# Fitting a helical minibinder to the loops of YafL

The site on the NlpC/P60 domain of YafL, a probable endopeptidase from Escherichia coli, posed a mixed chemical problem. Its loops presented a large tryptophan ring among threonines, arginines and a histidine, so a binder had to cover nonpolar surface while accommodating polar groups close by. All structures and changes in binding described here were computed, not measured.

Target sequence: HNITEVAIHRLEQQLGKPYVWGGTRPDKGFDCSGLVFYAYNKILEAKLPRTANEMYHYRRATIVANNDLRRGDLLFFHIHSREIADHMGVYLGDGQFIESPRTGETIRISRLAEPFWQDHFLGARRIL

Starting minibinder, 64 residues: MSEKMREFLRREIKNYKIEQEQILETIKELEEEGETGSAEYKDALYSLNFVKKQIILNKFILKQ

A model of the two together, with the target as the first chain:
Amino acid sequence: HNITEVAIHRLEQQLGKPYVWGGTRPDKGFDCSGLVFYAYNKILEAKLPRTANEMYHYRRATIVANNDLRRGDLLFFHIHSREIADHMGVYLGDGQFIESPRTGETIRISRLAEPFWQDHFLGARRIL
Amino acid sequence: MSEKMREFLRREIKNYKIEQEQILETIKELEEEGETGSAEYKDALYSLNFVKKQIILNKFILKQ
């Protein structure tokens, strides 16, 4: 509850910052998993791994059914590969999630109901 | 093809080239640290291959 809102606050402070491949720093920008790495690993005792696919398979995370999403749940997608989670964001509630999307764009709030996101959705994980 | 599509392709190429340089920097750092067996390194190699292919494809389309 309280820790979840701290993590979300850290994420929301990054809105409008650029996507940077490999990025984990607020002064330079973030890739999809770098944003979550930054926001969550400040708070978690046991750190999340660096890549989206590692986070998707992280043993400390609980698998979350699609109808049980809560604020702070990690959402995973397969954009370029059928076999690996290569994109991610964080659920904010009300069908919205925060993500660092791609080079040339900025951290933004997107809607999970959009066909693109529904077509590529792999699943959700809870660590908080 | 339309000038709007040509502008889109040019922007895509520019952005992929920026991303390519960032990936190469990460690969270099991981190799210097001896982390070539890591998931991060494998992810960087996958991403590099994808970006290289996108640049080639978009350049080919732009020349048509």

Each variant was made from the incumbent, the best design up to that point, and compared with it.

## The two helices around target Trp21

Swapped into the starting design, Asp43→Leu improved predicted binding. In the binder's second helix, Asp43 had touched only target Thr51, whereas leucine reached target Trp21 as well. A nonpolar side chain probably suited the ring's surroundings better than a carboxylate, which is costly to strip of water. Elsewhere, binder Ile18 met target Thr103, binder Gln22 met target Val20, and binder Glu40 formed a salt bridge with target Arg50. This variant became the incumbent.

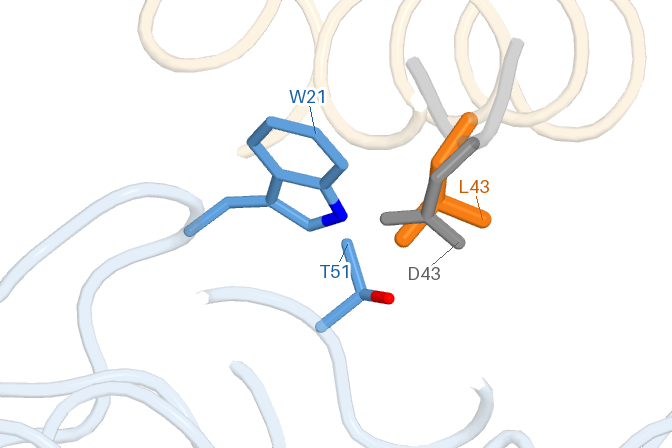
Asp43→Leu beside target Trp21 and Thr51, with the old side chain gray, the new one orange and target residues blue. Here and below, any dashes link polar atoms that lie close in one sampled model; some don't hold up in repeat predictions, and the text doesn't count them.

With Gln22→Asn, in the first helix, the binder was predicted to hold the target about as firmly. Glutamine had rested against target Val20 and hydrogen-bonded to the backbone of Trp21. The shorter asparagine lay against Trp21 instead. Binder Arg11 gained a hydrogen bond to the backbone of target Gly104, while binder Phe50 left target His80. Gains and losses may have cancelled, and the incumbent stayed.

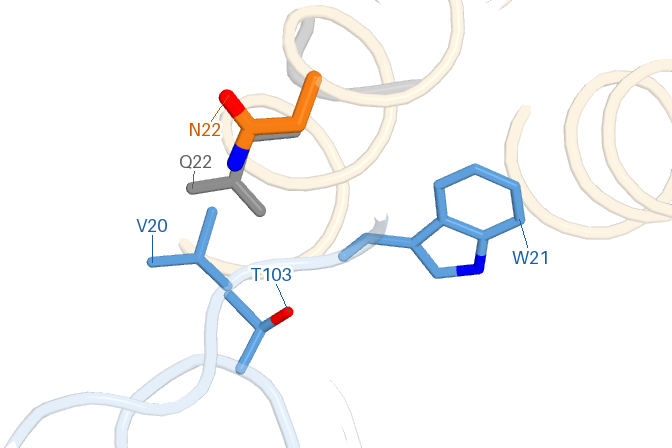
Gln22→Asn with target Val20, Trp21 and Thr103.

Together, Gln22→Asn and Thr26→Val were expected to leave affinity essentially intact. Asn22 only grazed target Val20 and Trp21, and binder Phe50 again lost target His80. One helical turn beyond Asn22, valine leaned on Trp21 as the similarly shaped threonine had. Neither edit was carried forward here.

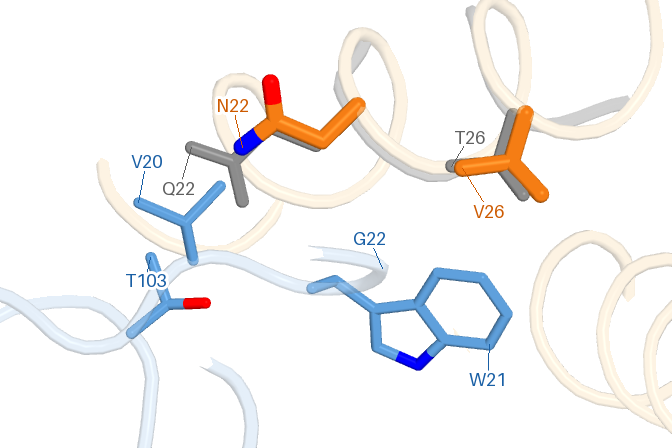
Gln22→Asn and Thr26→Val with target Val20, Trp21, Gly22 and Thr103.

For the variant combining Leu43→Asn and Ala44→Ile, predicted binding was far worse. Both original residues had contacted target Trp21, but the edited binder could not be placed reliably. Asparagine may have removed nonpolar cover, or isoleucine may have crowded the ring. The effects could not be separated, and both edits were dropped.

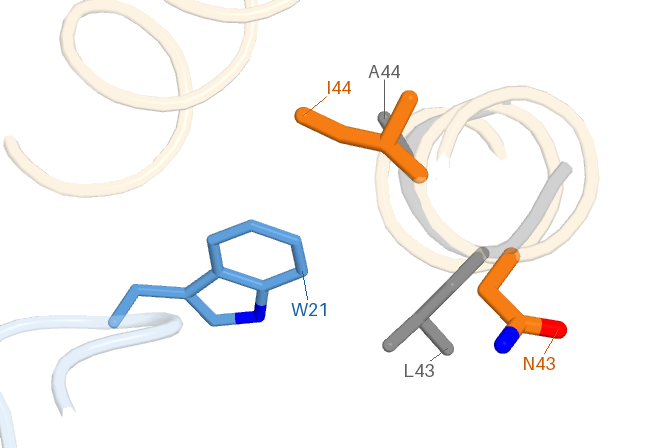
Leu43→Asn and Ala44→Ile with target Trp21, the incumbent superposed on the variant.

The computed effect of Gln22→Trp with Phe50→Ser was strongly unfavorable. One edit added bulk where glutamine had met target Val20 and the Trp21 backbone, and the other removed the ring lying against target His80. No dependable arrangement of the complex emerged, so either edit could have been responsible. The incumbent remained.

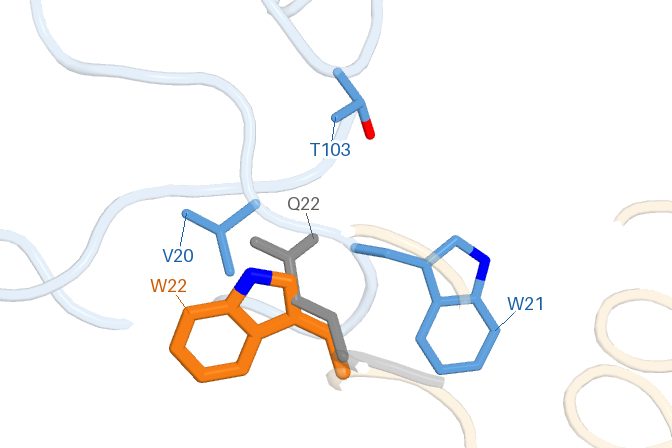
Gln22→Trp with target Val20, Trp21 and Thr103.

## Target His80, Arg102 and Thr103

The binder carrying Glu19→Asp and Phe50→Tyr underperformed the incumbent in predicted binding. Tyrosine kept the contact with target His80 and added a hydrogen bond to it. In the first helix, Asp19 preserved glutamate's packing and hydrogen bond with target Thr103 but no longer reached target Trp21.

Binder Gln22 also lost its hydrogen bond, Glu40 its salt bridge and Leu43 its contact with Trp21. Holding Thr103 with a shorter side chain might have shifted the binder, although this pair could not establish that. The variant was set aside.

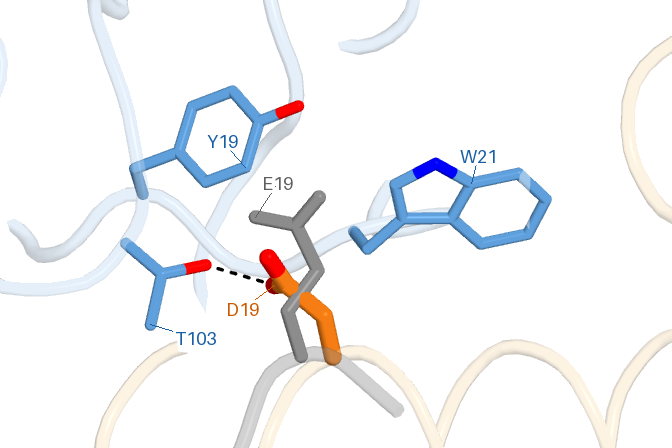
Glu19→Asp with target Tyr19, Trp21 and Thr103.

Introduced into the incumbent, Glu12→Trp and Gln22→Val severely impaired predicted binding. The first helix gave up both Glu12's salt bridge to target Arg102 and Gln22's hydrogen bond to the target backbone. The binder was modelled in a different position, with Trp12 against target Asn66 and Asn67, and Val22 against target Glu83 and Leu122. The lost polar pairings may have helped to locate it. Neither edit was kept.

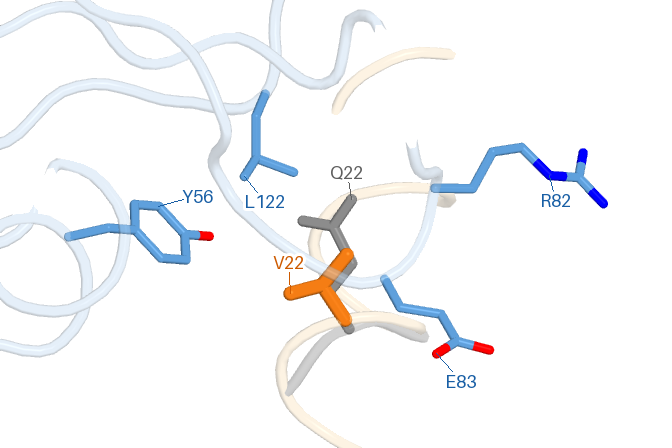
Gln22→Val with target Tyr56, Arg82, Glu83 and Leu122, the incumbent superposed on the variant.

With Thr26→Val and Phe50→Tyr, the binder was predicted to hold the target slightly more firmly. Valine maintained the contact with target Trp21, replacing a hydroxyl with a methyl group, while tyrosine again added a hydrogen bond to target His80. Either could have supplied the small gain, and both entered the incumbent. Tyrosine's presence here also made Asp19 the likelier cause of the earlier pair's decline.

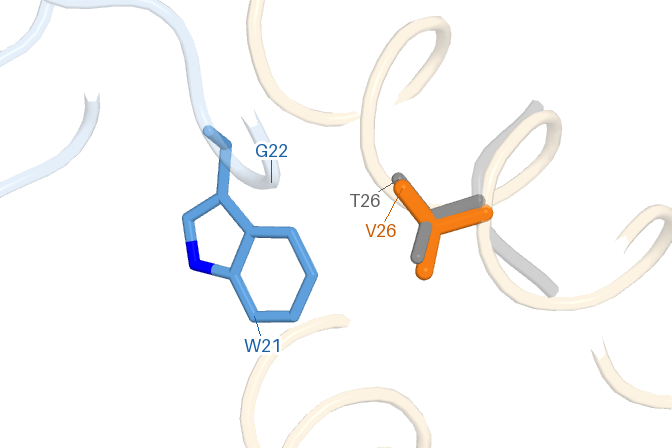
Thr26→Val with target Trp21 and Gly22.

## Target Trp21, Arg50 and Thr51

Ile23→Met in the binder's first helix was expected to lower affinity. Methionine still touched target Trp21, but binder Glu19 and Leu43 lost that residue, and binder Glu12 lost its salt bridge to target Arg102. A new hydrogen bond from binder Asn15 to the backbone of target Thr103, and packing of binder Gln22 against Trp21, apparently did not compensate. Branched isoleucine may have seated the ring better than flexible methionine, and it was retained.

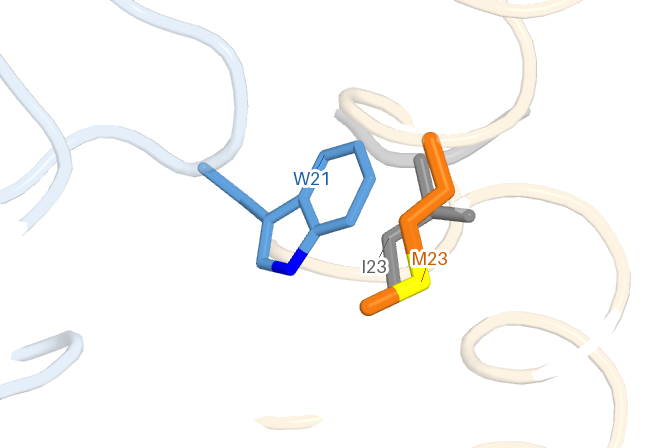
Ile23→Met with target Trp21.

For the variant with Glu40→Leu and Val51→Ala, both in the second helix, the modelled interface bound slightly better. Leu40 gave up the salt bridge to target Arg50 but stayed against that residue and also reached target Trp21 and Thr51. Binder Asn15 gained a hydrogen bond to the backbone of target Thr103. Binder position 51 had no lasting contact before or after. Broader packing plausibly outweighed the lost charge pair, though an indirect contribution from alanine could not be excluded. This variant became the incumbent.

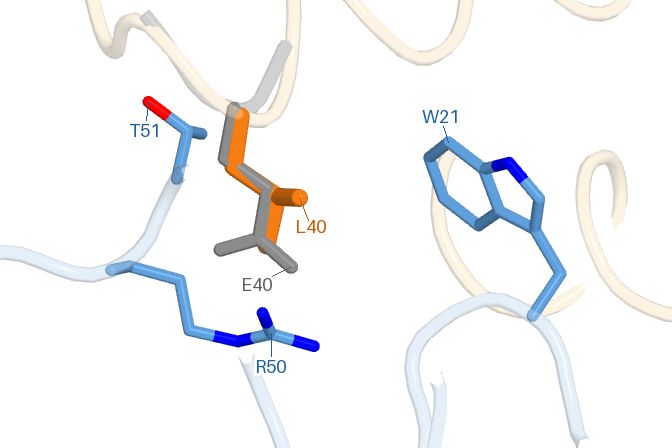
Glu40→Leu with target Trp21, Arg50 and Thr51.

## Along the binder's second helix

The computed effect of Phe60→Glu was roughly neutral. Neither side chain engaged the target steadily, which probably explained why so large a chemical change mattered so little. Binder Asn15 lost its hydrogen bond to the target backbone, and binder Tyr50 its packing against target His80, without evident cost. Phe60 stayed.

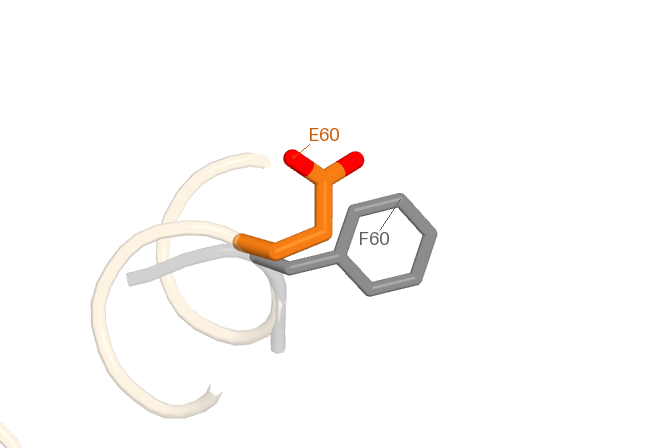
Phe60→Glu, with no target residue near enough to be drawn.

The binder carrying Ala44→Trp and Tyr50→Leu fell far below the incumbent in predicted binding. Alanine had sat against target Trp21, and tyrosine had packed and hydrogen-bonded with target His80. With no trustworthy placement of the variant, its contacts could not distinguish crowding at one site from lost interactions at the other. Both edits were discarded.

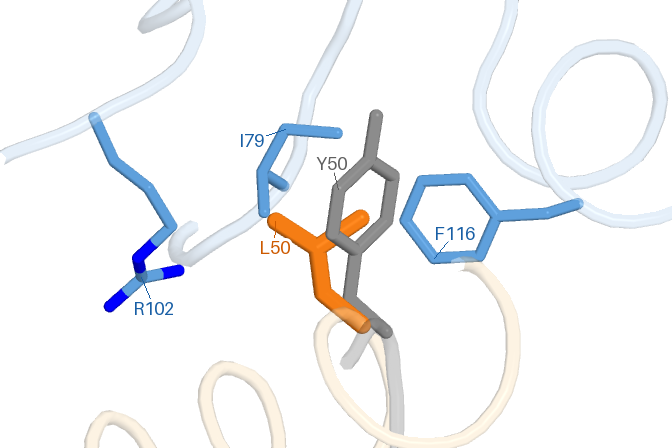
Tyr50→Leu with target Ile79, Arg102 and Phe116, the incumbent superposed on the variant.

Swapped into the incumbent alone, Tyr50→Leu left predicted binding about the same and was not adopted. Leucine still lay against target His80, although the hydrogen bond there disappeared, as did that of binder Asn15. This pointed to Ala44→Trp as the damaging edit in the preceding pair, probably because tryptophan could not fit where a methyl group had met target Trp21.

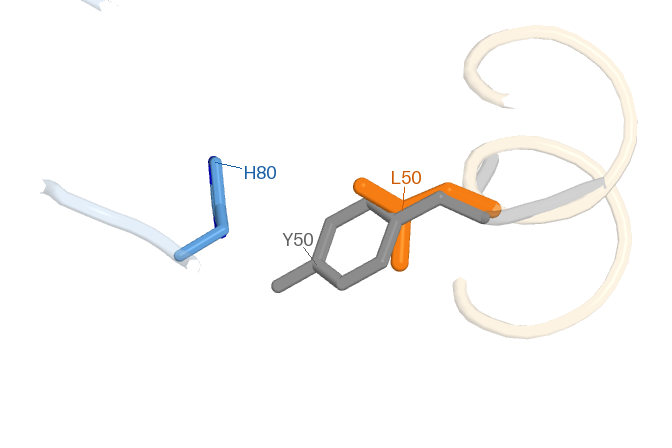
Tyr50→Leu with target His80.

With Leu24→Lys and Ser47→Ala, the binder was expected to hold the target about as firmly as before. Position 24, in the first helix, made no persistent target contact with either side chain. Ala47 touched target Trp21 as serine had, suggesting that the hydroxyl was dispensable. The incumbent was unchanged.

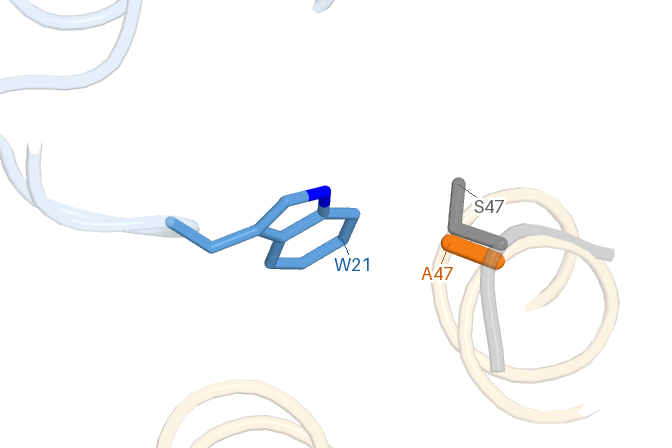
Ser47→Ala with target Trp21.

## The interface as a whole

The best design carried Thr26→Val, Glu40→Leu, Asp43→Leu, Phe50→Tyr and Val51→Ala. It ranked far above the start in predicted binding, and its interface was modelled with confidence.

Final sequence: MSEKMREFLRREIKNYKIEQEQILEVIKELEEEGETGSALYKLALYSLNYAKKQIILNKFILKQ

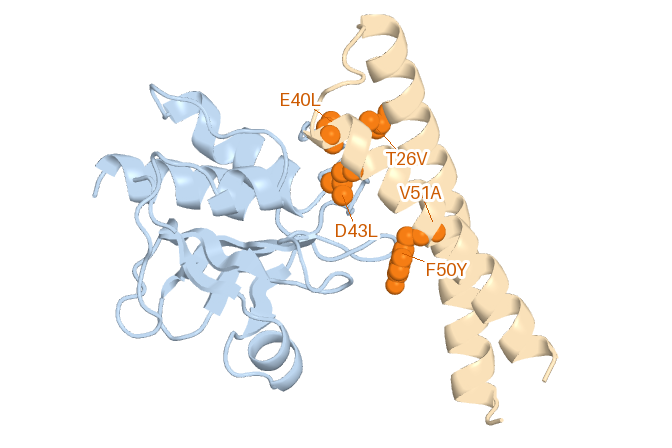
The final complex, with the target pale blue, the binder pale orange and side chains that differ from the start as orange spheres.

The predictions favored enclosing target Trp21 between both binder helices. Leucine at binder position 43 had the clearest support, and isoleucine was preferred to methionine at 23. Val26 and Leu40 joined this nonpolar surround, though each brought its slight gain only as part of a pair. Small residues suited positions 44 and 47, while position 50 accepted aromatic or leucine packing against target His80.

Around that core, the favored designs kept binder Glu12 paired with target Arg102, binder Asn15, Ile18 and Glu19 against target Thr103, and an amide side chain at binder position 22. Mostly on the evidence of paired edits, the predictions argued against bulk at binder position 44, a small polar residue at 43 or 50, shortening Glu19, and replacing Glu12 or Gln22 with hydrophobic side chains.